An antibody Fv against a Pseudomonas DUF6088 family protein

The starting design was an antibody Fv set against a helical surface and the neighboring strands of a DUF6088 family protein from Pseudomonas, or possibly one domain of it. All structures and binding effects described here were inferred by computation, not observed.

Target: MKTLPQTILEQSRQLPEGGMLAARDFLHLGSRAAVDQAFSRLAKAGLLIRVLRGLYVAPVTSRFGTRAPAVEKVVQALAQKTQDVITDSGARAANGLG

Starting Fv: VH: QVQLVQSGAEVKKPGASVKVSCKASGYTFTIYDISWVRQAPGQGLEWMGVIDPGGYTDYAQKLQGRVTMTTDTSTSTAYMELRSLRSDDTAVYYCARTILARFIVWGQGTTVTVSS VL: DIQMTQSPSSLSASVGDRVTITCRASEDIFVALSWYQQKPGKAPKLLIYAISVRETGVPSRFSGSGSGTDFTLTISSLQPEDFATYYCQQDSTYETFGQGTKLEIK

Numbering is sequential along each chain. Binder residues carry a VH or VL label, and unlabelled residues belong to the target.

CDR-H3 lay across Lys81, Thr82, Val85 and Ile86, with VH Arg102 hydrogen-bonded to Thr82. CDR-H1 met the Ser89 loop, while VL Phe30 and VL Val31 covered the hydrophobic patch around Val71, Val74 and Val75. VH Asp58 and VL Glu95 formed salt bridges with Arg53, and VH Asp52 paired with Arg32.

1. In this binder, VH Y32F with VH L100F boosted predicted binding, and the variant became the current lead. VH Leu100 in CDR-H3 had reached only Lys81 and Thr82, whereas the phenylalanine also met Ala22, Arg24, Leu52, Leu55, Leu78 and Val85. In CDR-H1, VH Phe32 gave up the tyrosine's hydrogen bond to Ser89 but stayed against that residue and added Val85. Filling a largely hydrophobic pocket with a ring is an attractive explanation, although the two mutations were not separated.

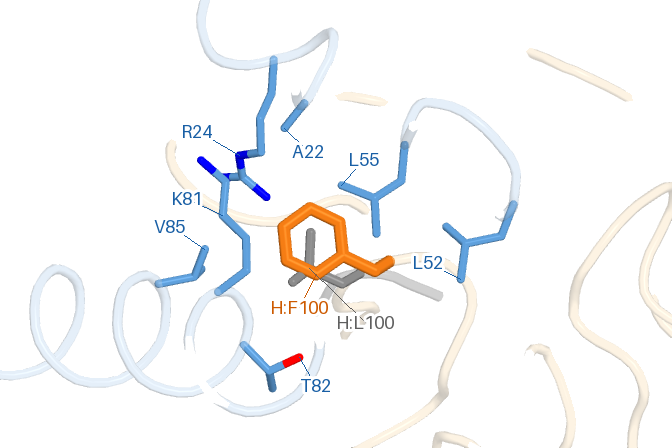
VH L100F near target Ala22, Arg24, Leu52, Leu55, Lys81, Thr82 and Val85, with the old side chain gray, the new one orange and target residues blue. The close-ups each come from a single predicted structure, whose polar contacts are dashed; the text goes by what most predictions agree on, which may be fewer bonds.

2. Carrying VH R102L and VL Y49H, the binder was predicted to engage the target much less readily, and the lead stood. VH Arg102 had hydrogen-bonded to Thr82, and the framework residue VL Tyr49 had rested against Ala79 and Thr82. The variant could not be placed reliably, so its contacts are unknown. Leucine cannot make that side-chain bond and histidine offers a smaller ring, so either could have mattered.

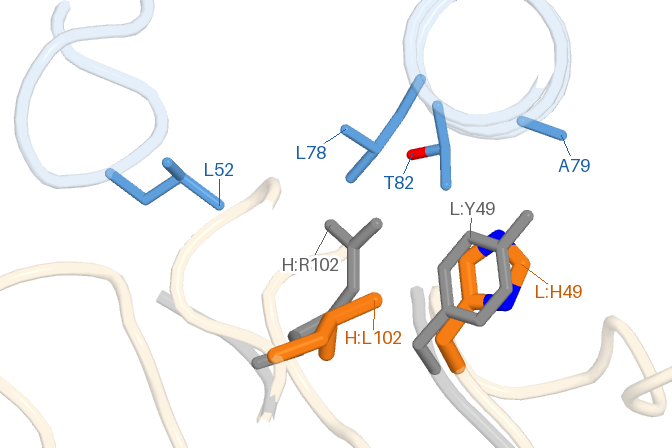
VL Y49H and VH R102L, laid onto the earlier design's pose, near target Leu52, Leu78, Ala79 and Thr82.

3. VL S52L together with VL S92K was expected to raise affinity, and both were carried forward. In CDR-L2, VL Leu52 settled against Val75, which the serine had only grazed, and VL Ala50 joined it. In CDR-L3, VL Lys92 kept the serine's backbone hydrogen bond to Arg50. Better cover of the hydrophobic Val75 may have helped, but the pairing left the credit unassigned.

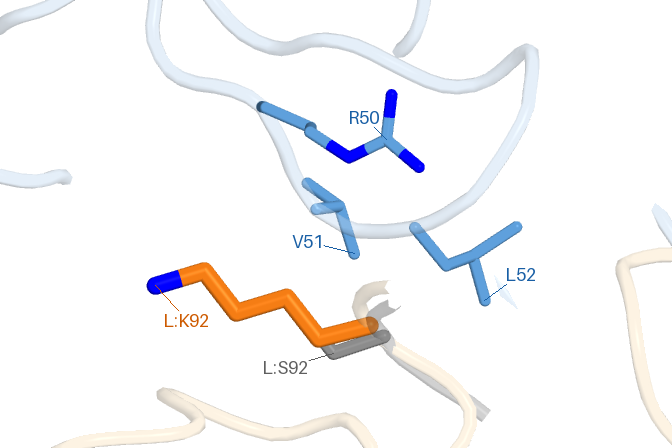
VL S92K beside target Arg50, Val51 and Leu52.

4. Where VH Y56R was made, modelled affinity fell steeply, and the mutation was dropped. Both side chains lay against Arg32 from CDR-H2, so the contact survived while its chemistry changed. An aromatic ring is a good partner for arginine, whereas a second positive charge probably repelled it. VH Thr28 also lost a hydrogen bond to the Ser89 backbone, and some extra VL packing did not compensate.

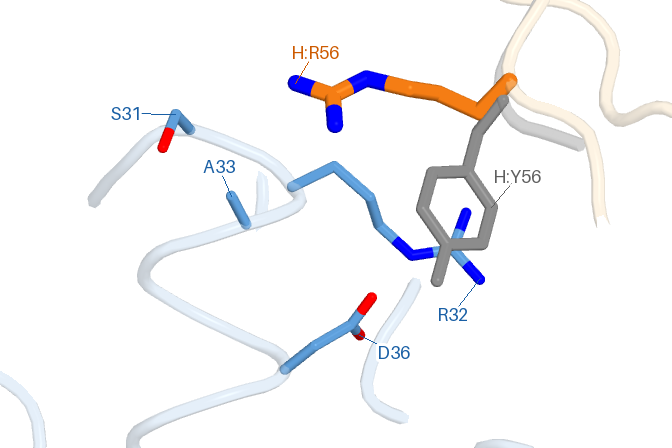
VH Y56R near target Ser31, Arg32, Ala33 and Asp36.

5. In this binder, VH I99T with VL E95D sharply reduced predicted binding, leaving the lead unchanged. VH Ile99 had spanned Thr82 and Val85, but the smaller, more polar threonine kept only Val85. VL Asp95, a methylene shorter than glutamate, lost the salt bridge to Arg53. VH Trp47 also came away from Arg53, and VH Phe100 from Leu78. Either shortened side chain could have loosened the fit.

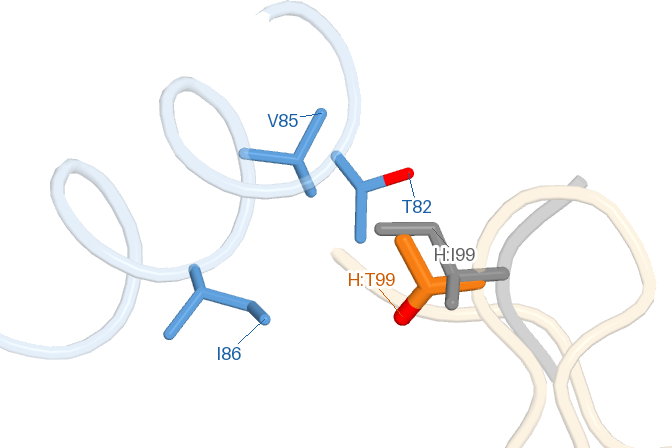
VH I99T beside target Thr82, Val85 and Ile86.

6. With VH F100L and VH R102L, the binder was computed to bind far less readily, and neither was kept. VH Leu100 retreated from the pocket to just Lys81 and Thr82, as in the starting design. VH Leu102 lost the arginine's hydrogen bond and only brushed Thr82. Both variants containing this leucine had now fared badly, though each had another mutation that could share the blame.

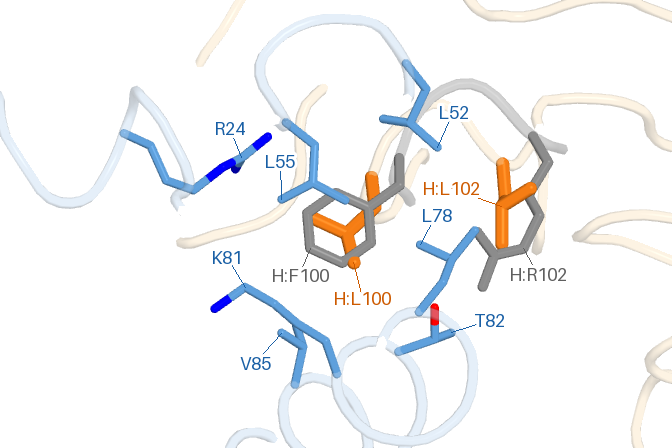
VH F100L and VH R102L near target Arg24, Leu52, Leu55, Leu78, Lys81, Thr82 and Val85.

7. VH I104D was expected to raise affinity, and it entered the lead. The CDR-H3 isoleucine had made no lasting target contact, and the aspartate merely skimmed Ile86. Elsewhere, VH Tyr56 gained Asp36, VH Phe100 regained Ala22 and VL Phe30 reached Val71, while VH Arg102 lost its hydrogen bond to Thr82. The aspartate's own contact does not explain the gain, which may have come through the shape of the loop.

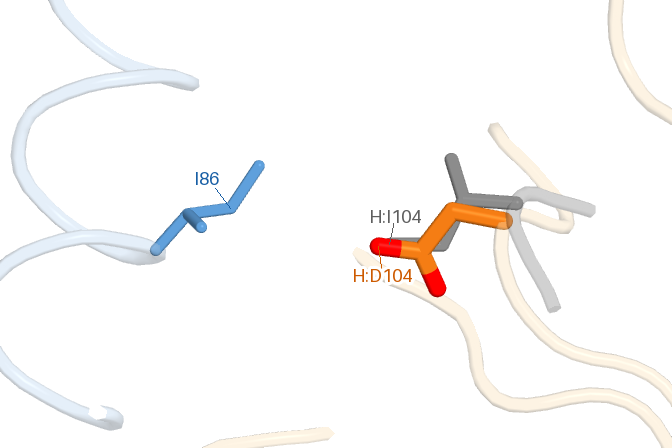
VH I104D beside target Ile86.

8. Where VH G26Y and VL T93W were made, predicted affinity was essentially preserved, and the current lead was retained. VH Tyr26 in CDR-H1 remained as marginal to Ala93 as the glycine had been. VL Trp93 in CDR-L3 leaned on Arg50, which the threonine had scarcely reached. These edge positions apparently accommodated large rings without net benefit.

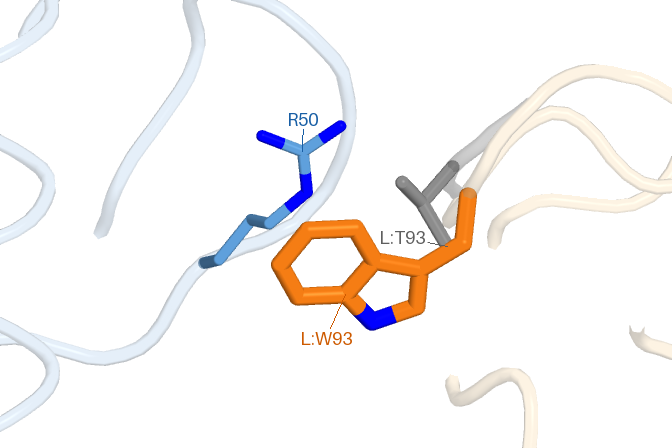
VL T93W beside target Arg50.

9. In this binder, VH F32K with VL Y49Q greatly reduced modelled binding, and both were discarded. VH Phe32 had been lying against Ile86 and Ser89, while the lysine met only Val85. VL Gln49 left the tyrosine's place on Thr82 and made just glancing contact with Leu52 and Leu78. Replacing rings with flexible polar side chains probably suited these uncharged surfaces poorly, though their separate costs are unknown.

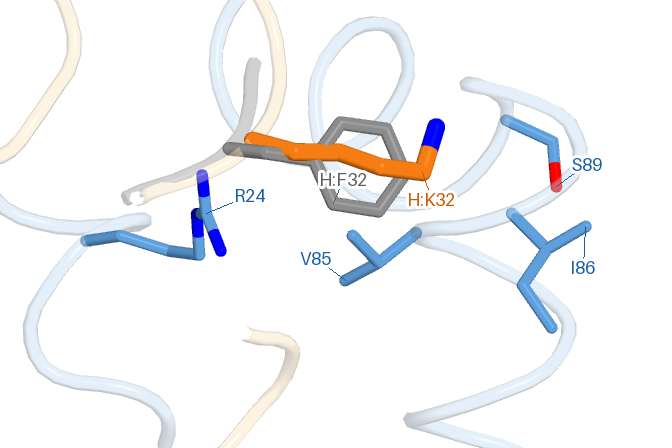
VH F32K near target Arg24, Val85, Ile86 and Ser89.

10. Given VH R102Q and VH F103M, the binder was predicted to bind more readily and became the new lead. VH Gln102 stayed against Thr82 and restored the hydrogen bond that the arginine had lost in round 7. Neither residue at VH position 103 held a stable target contact. A neutral amide is a natural partner for a threonine hydroxyl, but an indirect contribution from the methionine cannot be excluded.

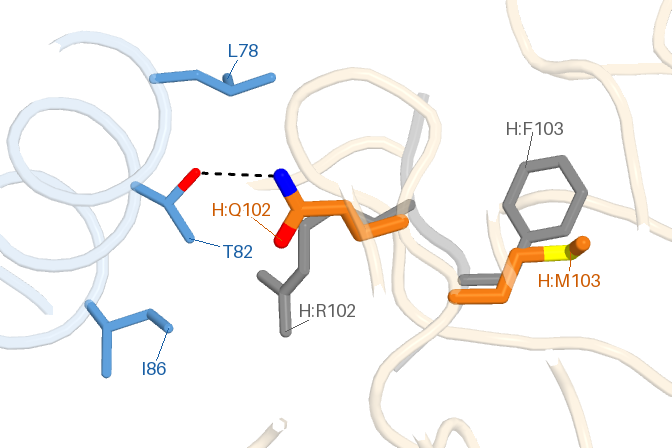
VH R102Q and VH F103M near target Leu78, Thr82 and Ile86.

11. VH R97Y was expected to lower affinity substantially and was not adopted. VH Arg97, at the base of CDR-H3, had only grazed Ser89, and the tyrosine made no persistent contact. So small a direct loss hardly explains the result. VH Phe32 came off Ile86, VH Phe100 off Ala22, and VH Gln102 no longer nestled against Thr82, suggesting that the arginine had helped position the loops.

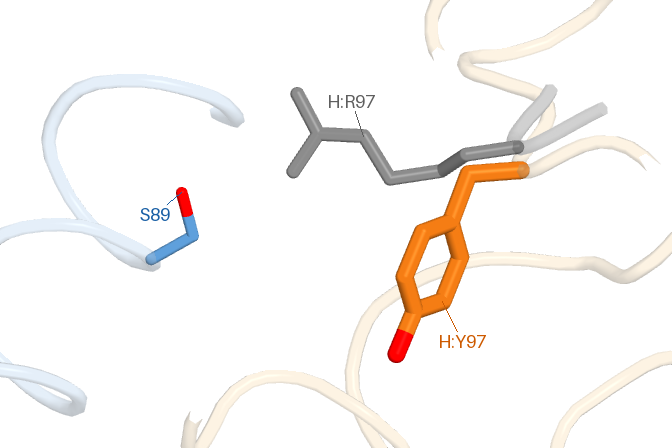
VH R97Y near target Ser89.

12. Where VH F32Y and VH R97Y were combined, computed affinity dropped heavily, and the lead held. VH Tyr32 recovered the hydrogen bond to Ser89 but surrendered the phenylalanine's contacts with Val85 and Ile86. VH Tyr97 again stayed clear of the target. Since VH R97Y had been very costly alone, this round showed only that the restored hydroxyl did not rescue it.

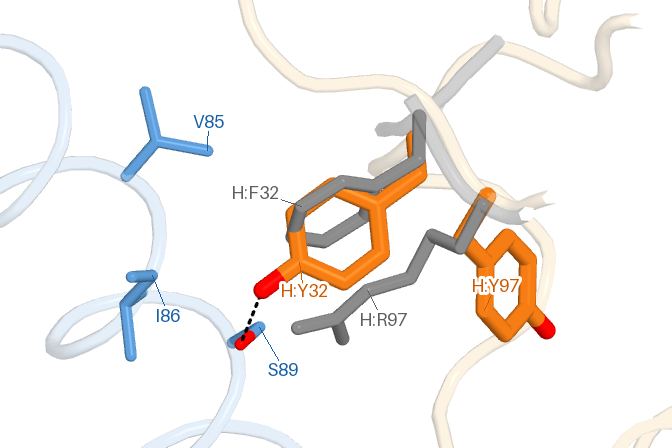
VH F32Y and VH R97Y near target Val85, Ile86 and Ser89.

13. In this binder, VL K92Y did not appreciably alter predicted binding, so the lysine stayed. The tyrosine kept the backbone hydrogen bond to Arg50 and added packing against Arg50 and Val51, while VL Phe30 lost Val71. Serine, lysine and tyrosine had all made the same bond, suggesting that the main chain mattered more here than the side chain.

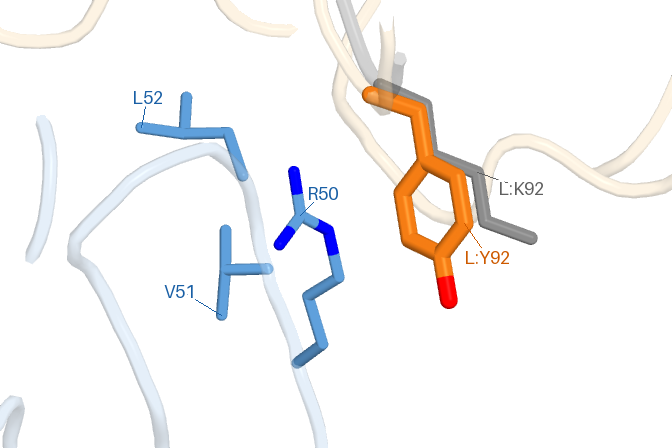
VL K92Y beside target Arg50, Val51 and Leu52.

14. Bearing VH G26R and VH F100S, the binder was predicted to bind less readily and was set aside. VH Arg26 just reached Ala93, where the glycine had no steady contact. VH Ser100 only skimmed Leu52, Leu55, Leu78 and Thr82, largely vacating the pocket the phenylalanine had filled. That seems the likelier cause, perhaps softened by a new salt bridge from VH Asp33 to Arg24.

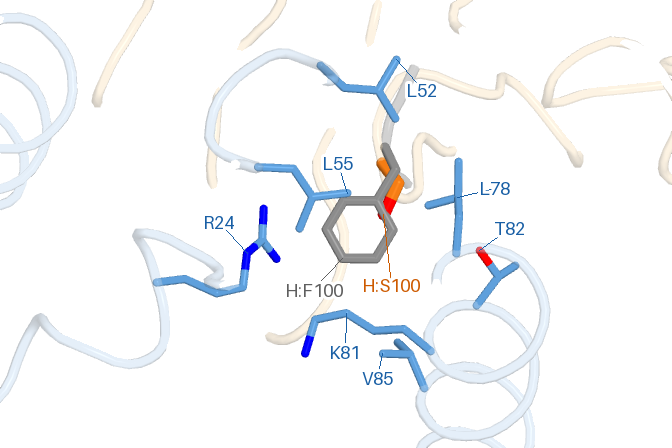
VH F100S near target Arg24, Leu52, Leu55, Leu78, Lys81, Thr82 and Val85.

15. VL L52S with VL D91S was expected to leave affinity about intact, and the lead was kept. VL Ser52 loosened the leucine's hold on Val75, while VL Ser91, like the aspartate, stayed at the fringe of target Leu52. VL Glu95 lost its salt bridge to Arg53, but VH Asp33 formed one. Either such gains offset the losses, or the leucine mattered less than round 3 had suggested.

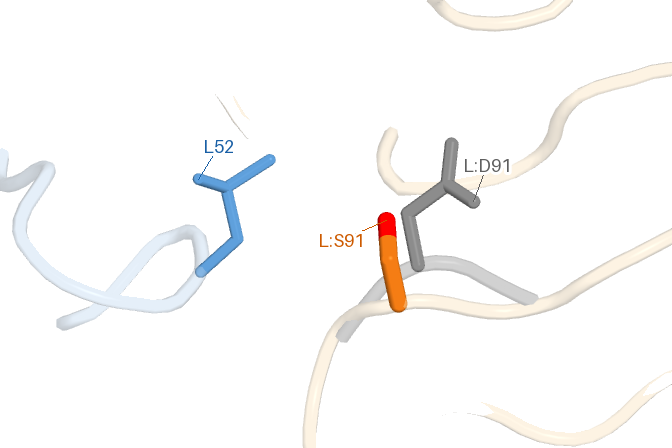
VL D91S near target Leu52.

The best design overall came from round 10. It carried VH Y32F, L100F, R102Q, F103M and I104D with VL S52L and S92K, and was predicted to bind far better than the start, with a confidently modelled interface.

Best Fv: VH: QVQLVQSGAEVKKPGASVKVSCKASGYTFTIFDISWVRQAPGQGLEWMGVIDPGGYTDYAQKLQGRVTMTTDTSTSTAYMELRSLRSDDTAVYYCARTIFAQMDVWGQGTTVTVSS VL: DIQMTQSPSSLSASVGDRVTITCRASEDIFVALSWYQQKPGKAPKLLIYAILVRETGVPSRFSGSGSGTDFTLTISSLQPEDFATYYCQQDKTYETFGQGTKLEIK

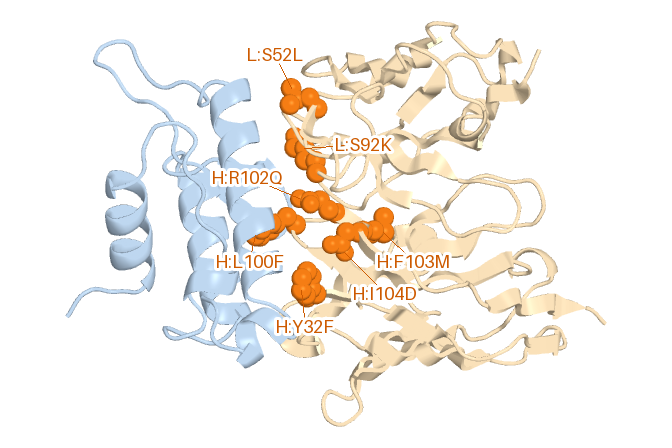
The final complex, with the target pale blue, the binder pale orange and side chains that differ from the start as orange spheres.

For this target, the predictions favor hydrophobic cover of the helical surface with well-placed polar partners around it. They favor phenylalanine at VH 100, in the pocket lined by Leu55, Leu78 and Val85, supported by VH Phe32 and VH Ile99 near Val85. Thr82 appears to suit a hydrogen-bonding side chain such as VH Gln102, with the ring of VL Tyr49 alongside. Much of this evidence came from paired mutations.

The best model also kept VL Phe30 and VL Val31 on the Val71 to Val75 patch, and acidic partners for Arg32 and Arg53, although the residue pairing with Arg53 could vary. Single mutations supported VH Tyr56 against Arg32, and VH Arg97 and VH Asp104 despite their minimal contact. VL position 92 tolerated different side chains on the same backbone bond. The predictions argue against a positive charge facing Arg32 and against tyrosine at VH 97. More tentatively, they disfavor leucine at VH 102, smaller side chains at VH 99, VH 100 or VL 95, and the loss of the six-membered rings at VH 32 and VL 49.